The target is a DUF4142 domain-containing protein from Longitalea.

Target sequence: MKKSFIGKLCVLVLVFFAACDKDDDKDNNLSKIDRNFITQASYANNAEIAAGAVAAAKGSDSAVRSYGAHMVTEHTTAQDELRNLASKWGIETPLTPDSMHIALVQRISTLQGLAFDTAYMKSQVMDHIVAIELFQQEATNGENRKLRAYANKYLPHVRMHKVRADSILARLQ

Starting minibinder: MSERARERLRRLAERAERIASEIDEMRDNADEIFPDDPEGGRSVRVLGRAAAVLLRVAKEGLLQAASR

All structures here were computed, as was every verdict on whether a change strengthened, weakened or preserved binding; nothing was measured.

The first mutant was R49S/V57I, with both swaps in the binder's second helix. Arg49 had lain against the target's Ile49, Thr76 and Gln79 and formed a salt bridge with Asp80, close to the like-charged Arg83. Binder Val57 had packed against the target's Pro97, Ile102 and Val105. This mutant was expected to be a stronger binder than the start and became the reference, the best design so far, on which further swaps were made.

Ser49 hydrogen-bonded to the target's Thr76, while Ile57 kept the valine's partners. Nearby, binder Val46 picked up target Val72, binder Val53 lost target Ile49 and Ala50, and binder Leu54 lost target Ala53. Serine may have relieved repulsion from Arg83, and isoleucine may have filled its hydrophobic patch better, but the credit could not be divided.

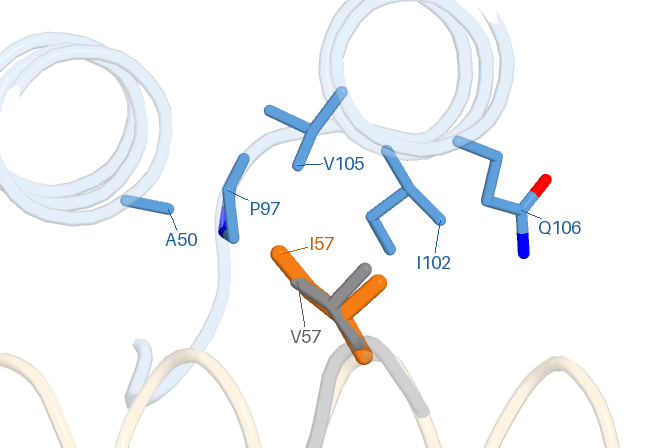
V57I beside target Pro97, Ile102 and Val105, with the old side chain in gray, the new one in orange and target residues in blue. These views use one predicted model apiece and draw its polar contacts as dashes; the text counts only contacts that most of the models share.

R27M changed an arginine in the binder's first helix that formed a salt bridge with target Asp80, also near Arg83. The result was expected to be a much weaker binder than the reference. Met27 found no steady partner, and both the salt bridge from binder Asp28 to target Arg83 and the hydrogen bond from binder Ser49 disappeared. The Arg27 charge pair probably held the surrounding polar contacts in place, which a neutral methionine could not do.

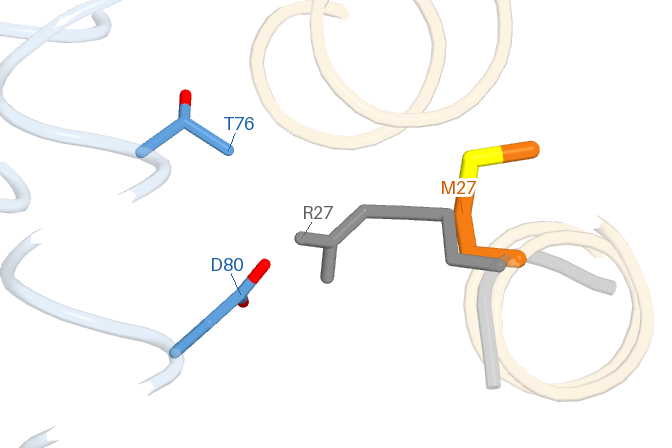
R27M with target Thr76 and Asp80.

V46I added a carbon to the second-helix valine that rested on target Val72. Predicted binding was essentially unchanged, so the reference stayed. Ile46 touched target Thr73 instead, apparently trading one small contact for a comparable one.

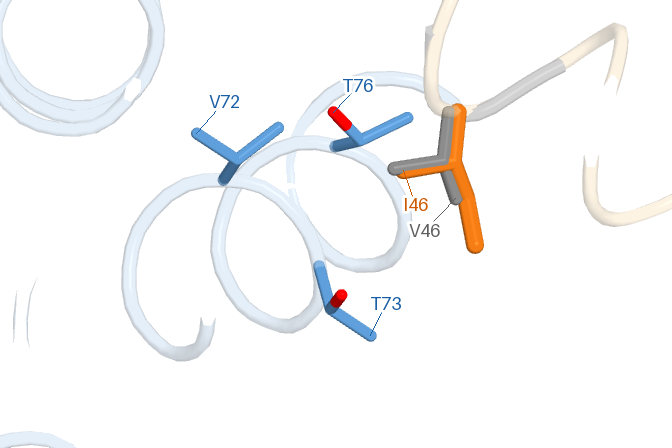
V46I with target Val72, Thr73 and Thr76.

R42L/V53P altered the second helix at Arg42, which only grazed target Thr73, and at Val53, which sat against target Asn46 and Pro97. A far weaker binder was expected from this pair. The mutant could not be placed on the target with confidence, so there were no new contacts to interpret. Proline was the natural suspect, since it lacks the backbone NH needed in the middle of a helix, but neither swap was tested alone.

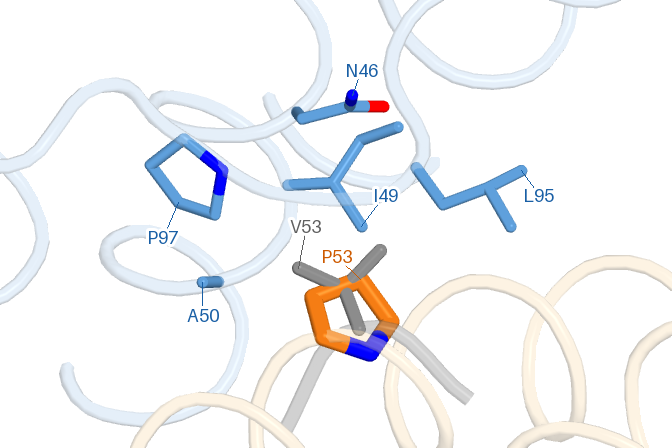
V53P among target Asn46, Ile49, Ala50, Leu95 and Pro97.

In R15E/S49R, the binder's Arg15, a first-helix residue with no steady target contact, became glutamate, and Ser49, the hydrogen-bond partner of target Thr76, reverted to arginine. This mutant was expected to be a weaker binder than the reference. Glu15 made no lasting contact either, while Arg49 recovered its original interactions, including the salt bridge to target Asp80 and the closeness to Arg83.

Regaining a salt bridge was therefore no guarantee of improvement. As in the first mutant, the design with serine came out ahead, perhaps because Asp80 already had binder Arg27 and another arginine crowded positive charge around Arg83. An indirect effect of R15E remained possible.

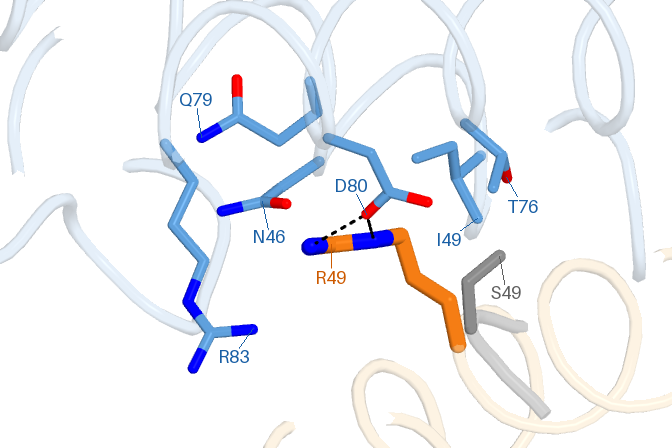
S49R with target Ile49, Thr76, Gln79, Asp80 and Arg83.

V53Y/Q64N put an aromatic ring where binder Val53 met target Asn46 and Pro97, and shortened binder Gln64, which just brushed target Gln106. The prediction was for a much weaker binder, and no reliable bound arrangement emerged. Tyrosine may have been too large for a spot where the helix lay close to the target, although the shorter side chain at 64 could have contributed.

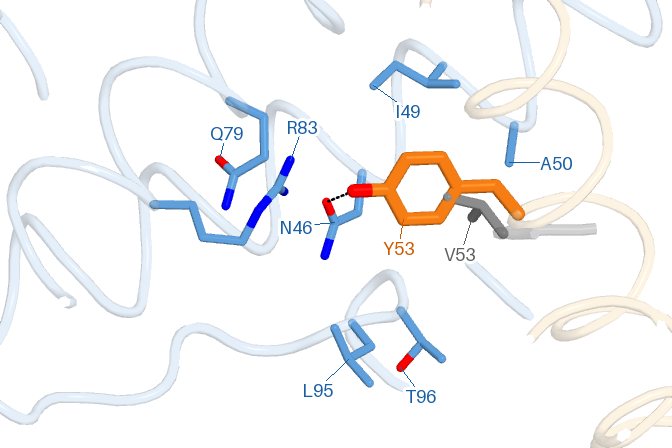
V53Y with target Asn46, Ile49, Ala50, Leu95 and Thr96.

D28S/R56E involved both binder helices. Asp28 had paired with target Arg83, and Arg56 had lain along Leu95 and Thr96 in a target loop. Relative to the reference, the mutant was expected to be a weaker binder. Ser28 had no steady contact, Glu56 reached only Leu95, and binder Val53 shifted from target Pro97 to Ile49. The lost salt bridge, the reduced coverage of the loop, or both could have been responsible.

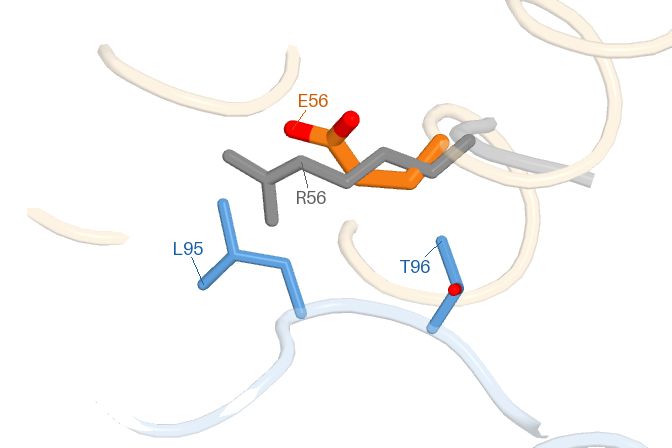
R56E beside target Leu95 and Thr96.

R56N changed only the binder arginine that lay along target Leu95 and Thr96. It was expected to be a weaker binder as well. Asn56 kept just Leu95, and binder Val53 again left Pro97 for Ile49. Binder Ile57 and Glu60 both picked up target Thr96, while losing Val105 and Ile102, respectively.

Arginine had formed no salt bridge here, so its value probably lay in its long side chain, which could stretch across the loop and keep the helix seated. That would fit the similar slippage with glutamate and asparagine, both of which are shorter.

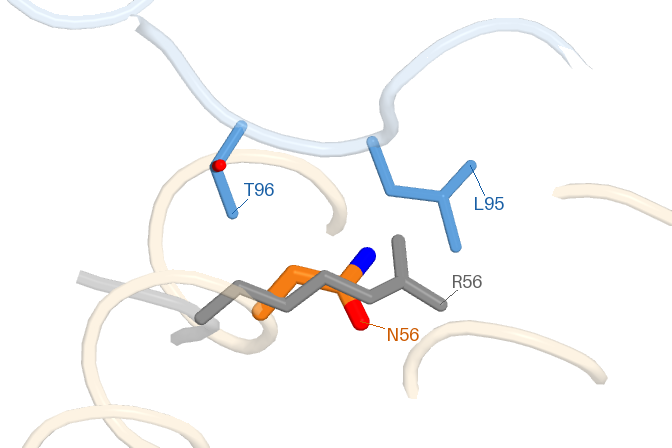
R56N beside target Leu95 and Thr96.

I57W placed the largest side chain where binder Ile57 nestled against target Pro97, Ile102 and Val105. A much weaker binder was expected, and the modelling gave no trustworthy complex. This patch had accommodated valine and isoleucine, so the likely problem was shape: a broad, rigid indole may not have fitted, however hydrophobic it was.

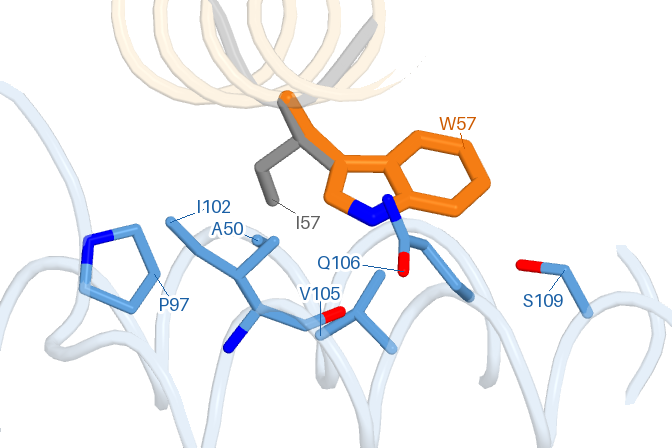
I57W laid onto the reference pose, with target Pro97, Ile102, Val105 and Gln106.

R27Y/V53T replaced the binder's salt-bridge partner for target Asp80 and the valine that touched target Asn46 and Pro97. The mutant was expected to be a far weaker binder than the reference. Tyr27 still hydrogen-bonded to Asp80, and Thr53 kept Asn46 but exchanged Pro97 for target Ala50.

Given the R27M result, losing the positive charge could have been enough, with a neutral hydrogen bond making a poor substitute. Threonine also brought a hydroxyl into largely nonpolar surroundings, though its share of the loss was unknown.

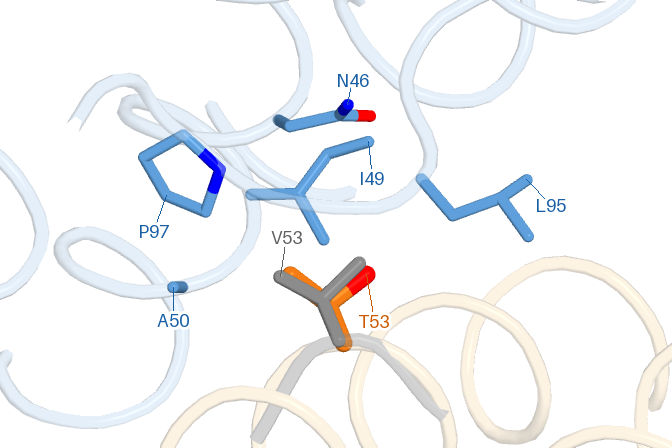
V53T among target Asn46, Ile49, Ala50, Leu95 and Pro97.

E32R reversed the charge of a first-helix residue that had no steady contact with the target. The mutant was expected to bind about as well as the reference and was not kept. Arg32 also stayed clear of the target, which probably explained the indifference.

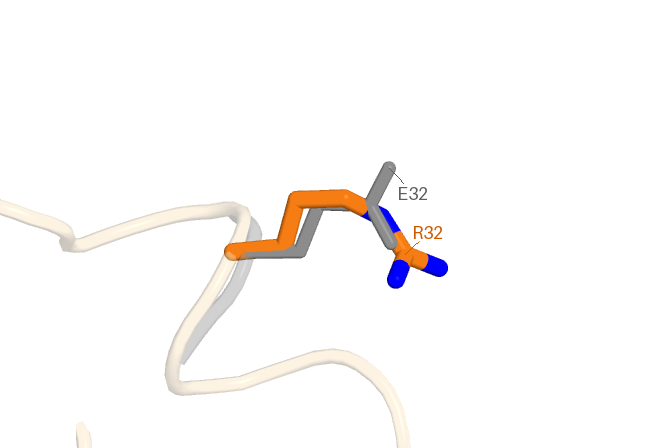
E32R, with no target residue near enough to draw.

V46R/A50I enlarged two residues a turn apart on the binder's second helix. Val46 had rested on target Val72, and Ala50 had lightly touched target Ile49, Ala53 and Val72. Together the swaps were expected to give a much weaker binder, for which no dependable pose was found. Isoleucine might have wedged the proteins apart where only alanine had room, or arginine might have forced a charge against a nonpolar surface. The two explanations could not be separated.

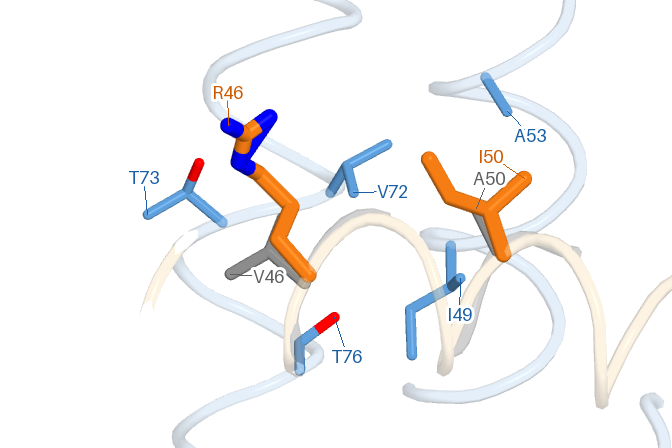
V46R and A50I with target Ile49, Ala53, Val72, Thr73 and Thr76.

V46I/E60V revisited the binder valine on target Val72 and also changed binder Glu60, which lay against target Ile102. This combination was expected to be a stronger binder, and it became the reference with both swaps kept. Ile46 again touched Thr73, and Val60 packed against Ile102.

Because V46I alone had made no clear difference, the gain most likely came from E60V, by itself or in concert with Ile46. Valine presumably suited the hydrophobic Ile102 better than glutamate, whose carboxylate is costly to shield from water.

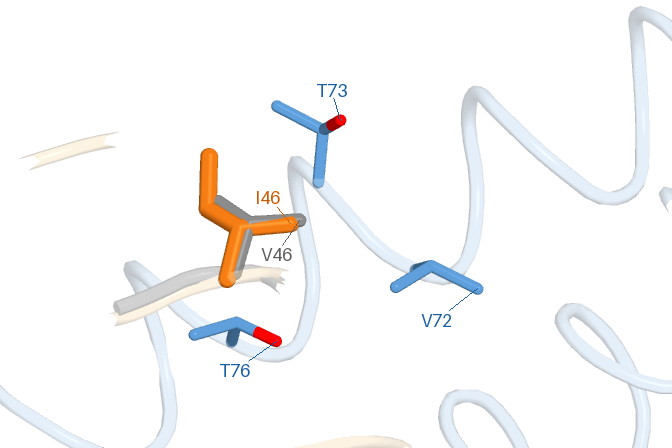
V46I with target Val72, Thr73 and Thr76.

V44F changed a second-helix valine that made no steady target contact. The mutant was expected to be neither a stronger nor a weaker binder, and Val44 was retained. Phe44 did not engage the target either, so the extra hydrophobic surface apparently had nothing to offer the interface.

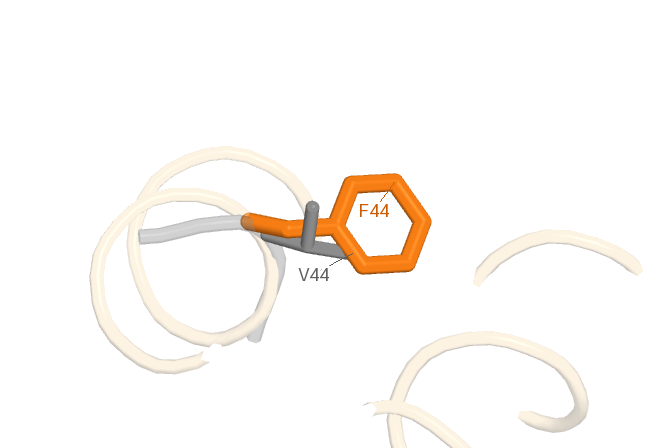
V44F, with no target residue close enough to show.

S43R altered the neighbouring binder residue, which likewise had no lasting contact with the target. This mutant was expected to be a stronger binder and took over as the reference. Arg43 made no steady target contact, so the contacts did not explain the gain. Arginine favors helices more than serine does, but that was only a possible reason.

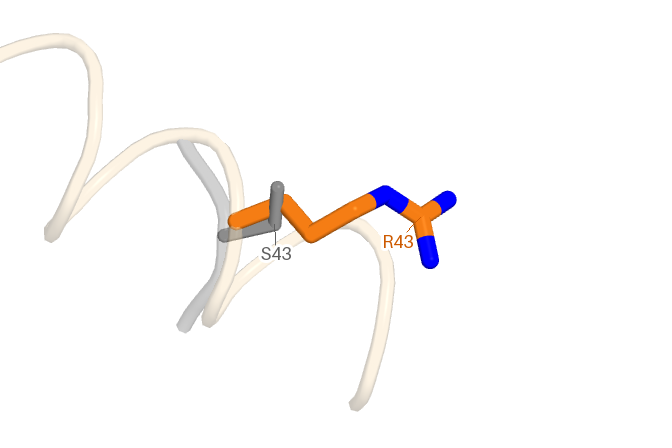
S43R, with no target residue within drawing range.

The best design overall thus carried S43R/V46I/R49S/V57I/E60V and was expected to be a much stronger binder than the start, with a confidently modelled interface.

Final sequence: MSERARERLRRLAERAERIASEIDEMRDNADEIFPDDPEGGRRVRILGSAAAVLLRIAKVGLLQAASR

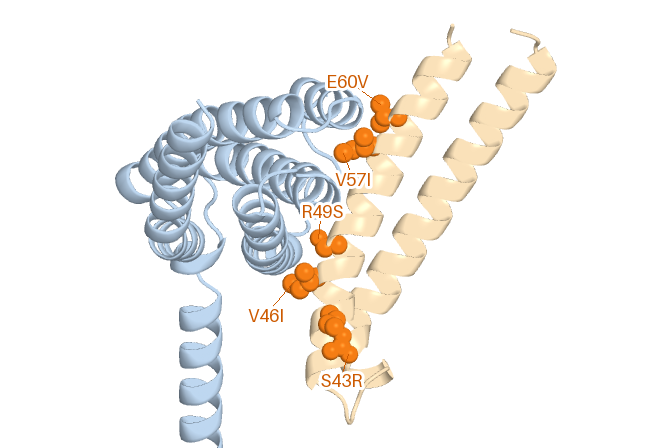
The final complex, with the target in pale blue, the binder in pale orange and the side chains that differ from the start as orange spheres.

For this target, the predictions favored a polar anchor on the binder's first helix and compact packing along its second. The anchor was Arg27, paired with target Asp80, whose replacement came with a large predicted loss each time. Binder Asp28 paired with target Arg83 beside it, though it was never changed alone. At binder position 49, designs with a small serine hydrogen-bonding to target Thr76 were preferred to those with another arginine.

Along the second helix, the favored binder residues were valine or isoleucine at 46 near target Val72 and Thr73, Val53 against Asn46 and Pro97, Ile57 on the Pro97, Ile102 and Val105 patch, and a nonpolar Val60 on Ile102. The long Arg56 was preferred across the target's loop, and the final model also had binder Leu54 on target Ala50 and binder Gln64 hydrogen-bonded to target Gln106.

The predictions argued most directly against removing the charge at binder position 27, shortening 56 or putting tryptophan at 57. On the less certain evidence of paired swaps, they also disfavored proline, tyrosine or threonine at 53, arginine at 46 and added bulk at 50. Away from the interface, the swaps at 32 and 44 made little predicted difference, while Arg43 was favored for reasons the contacts did not reveal.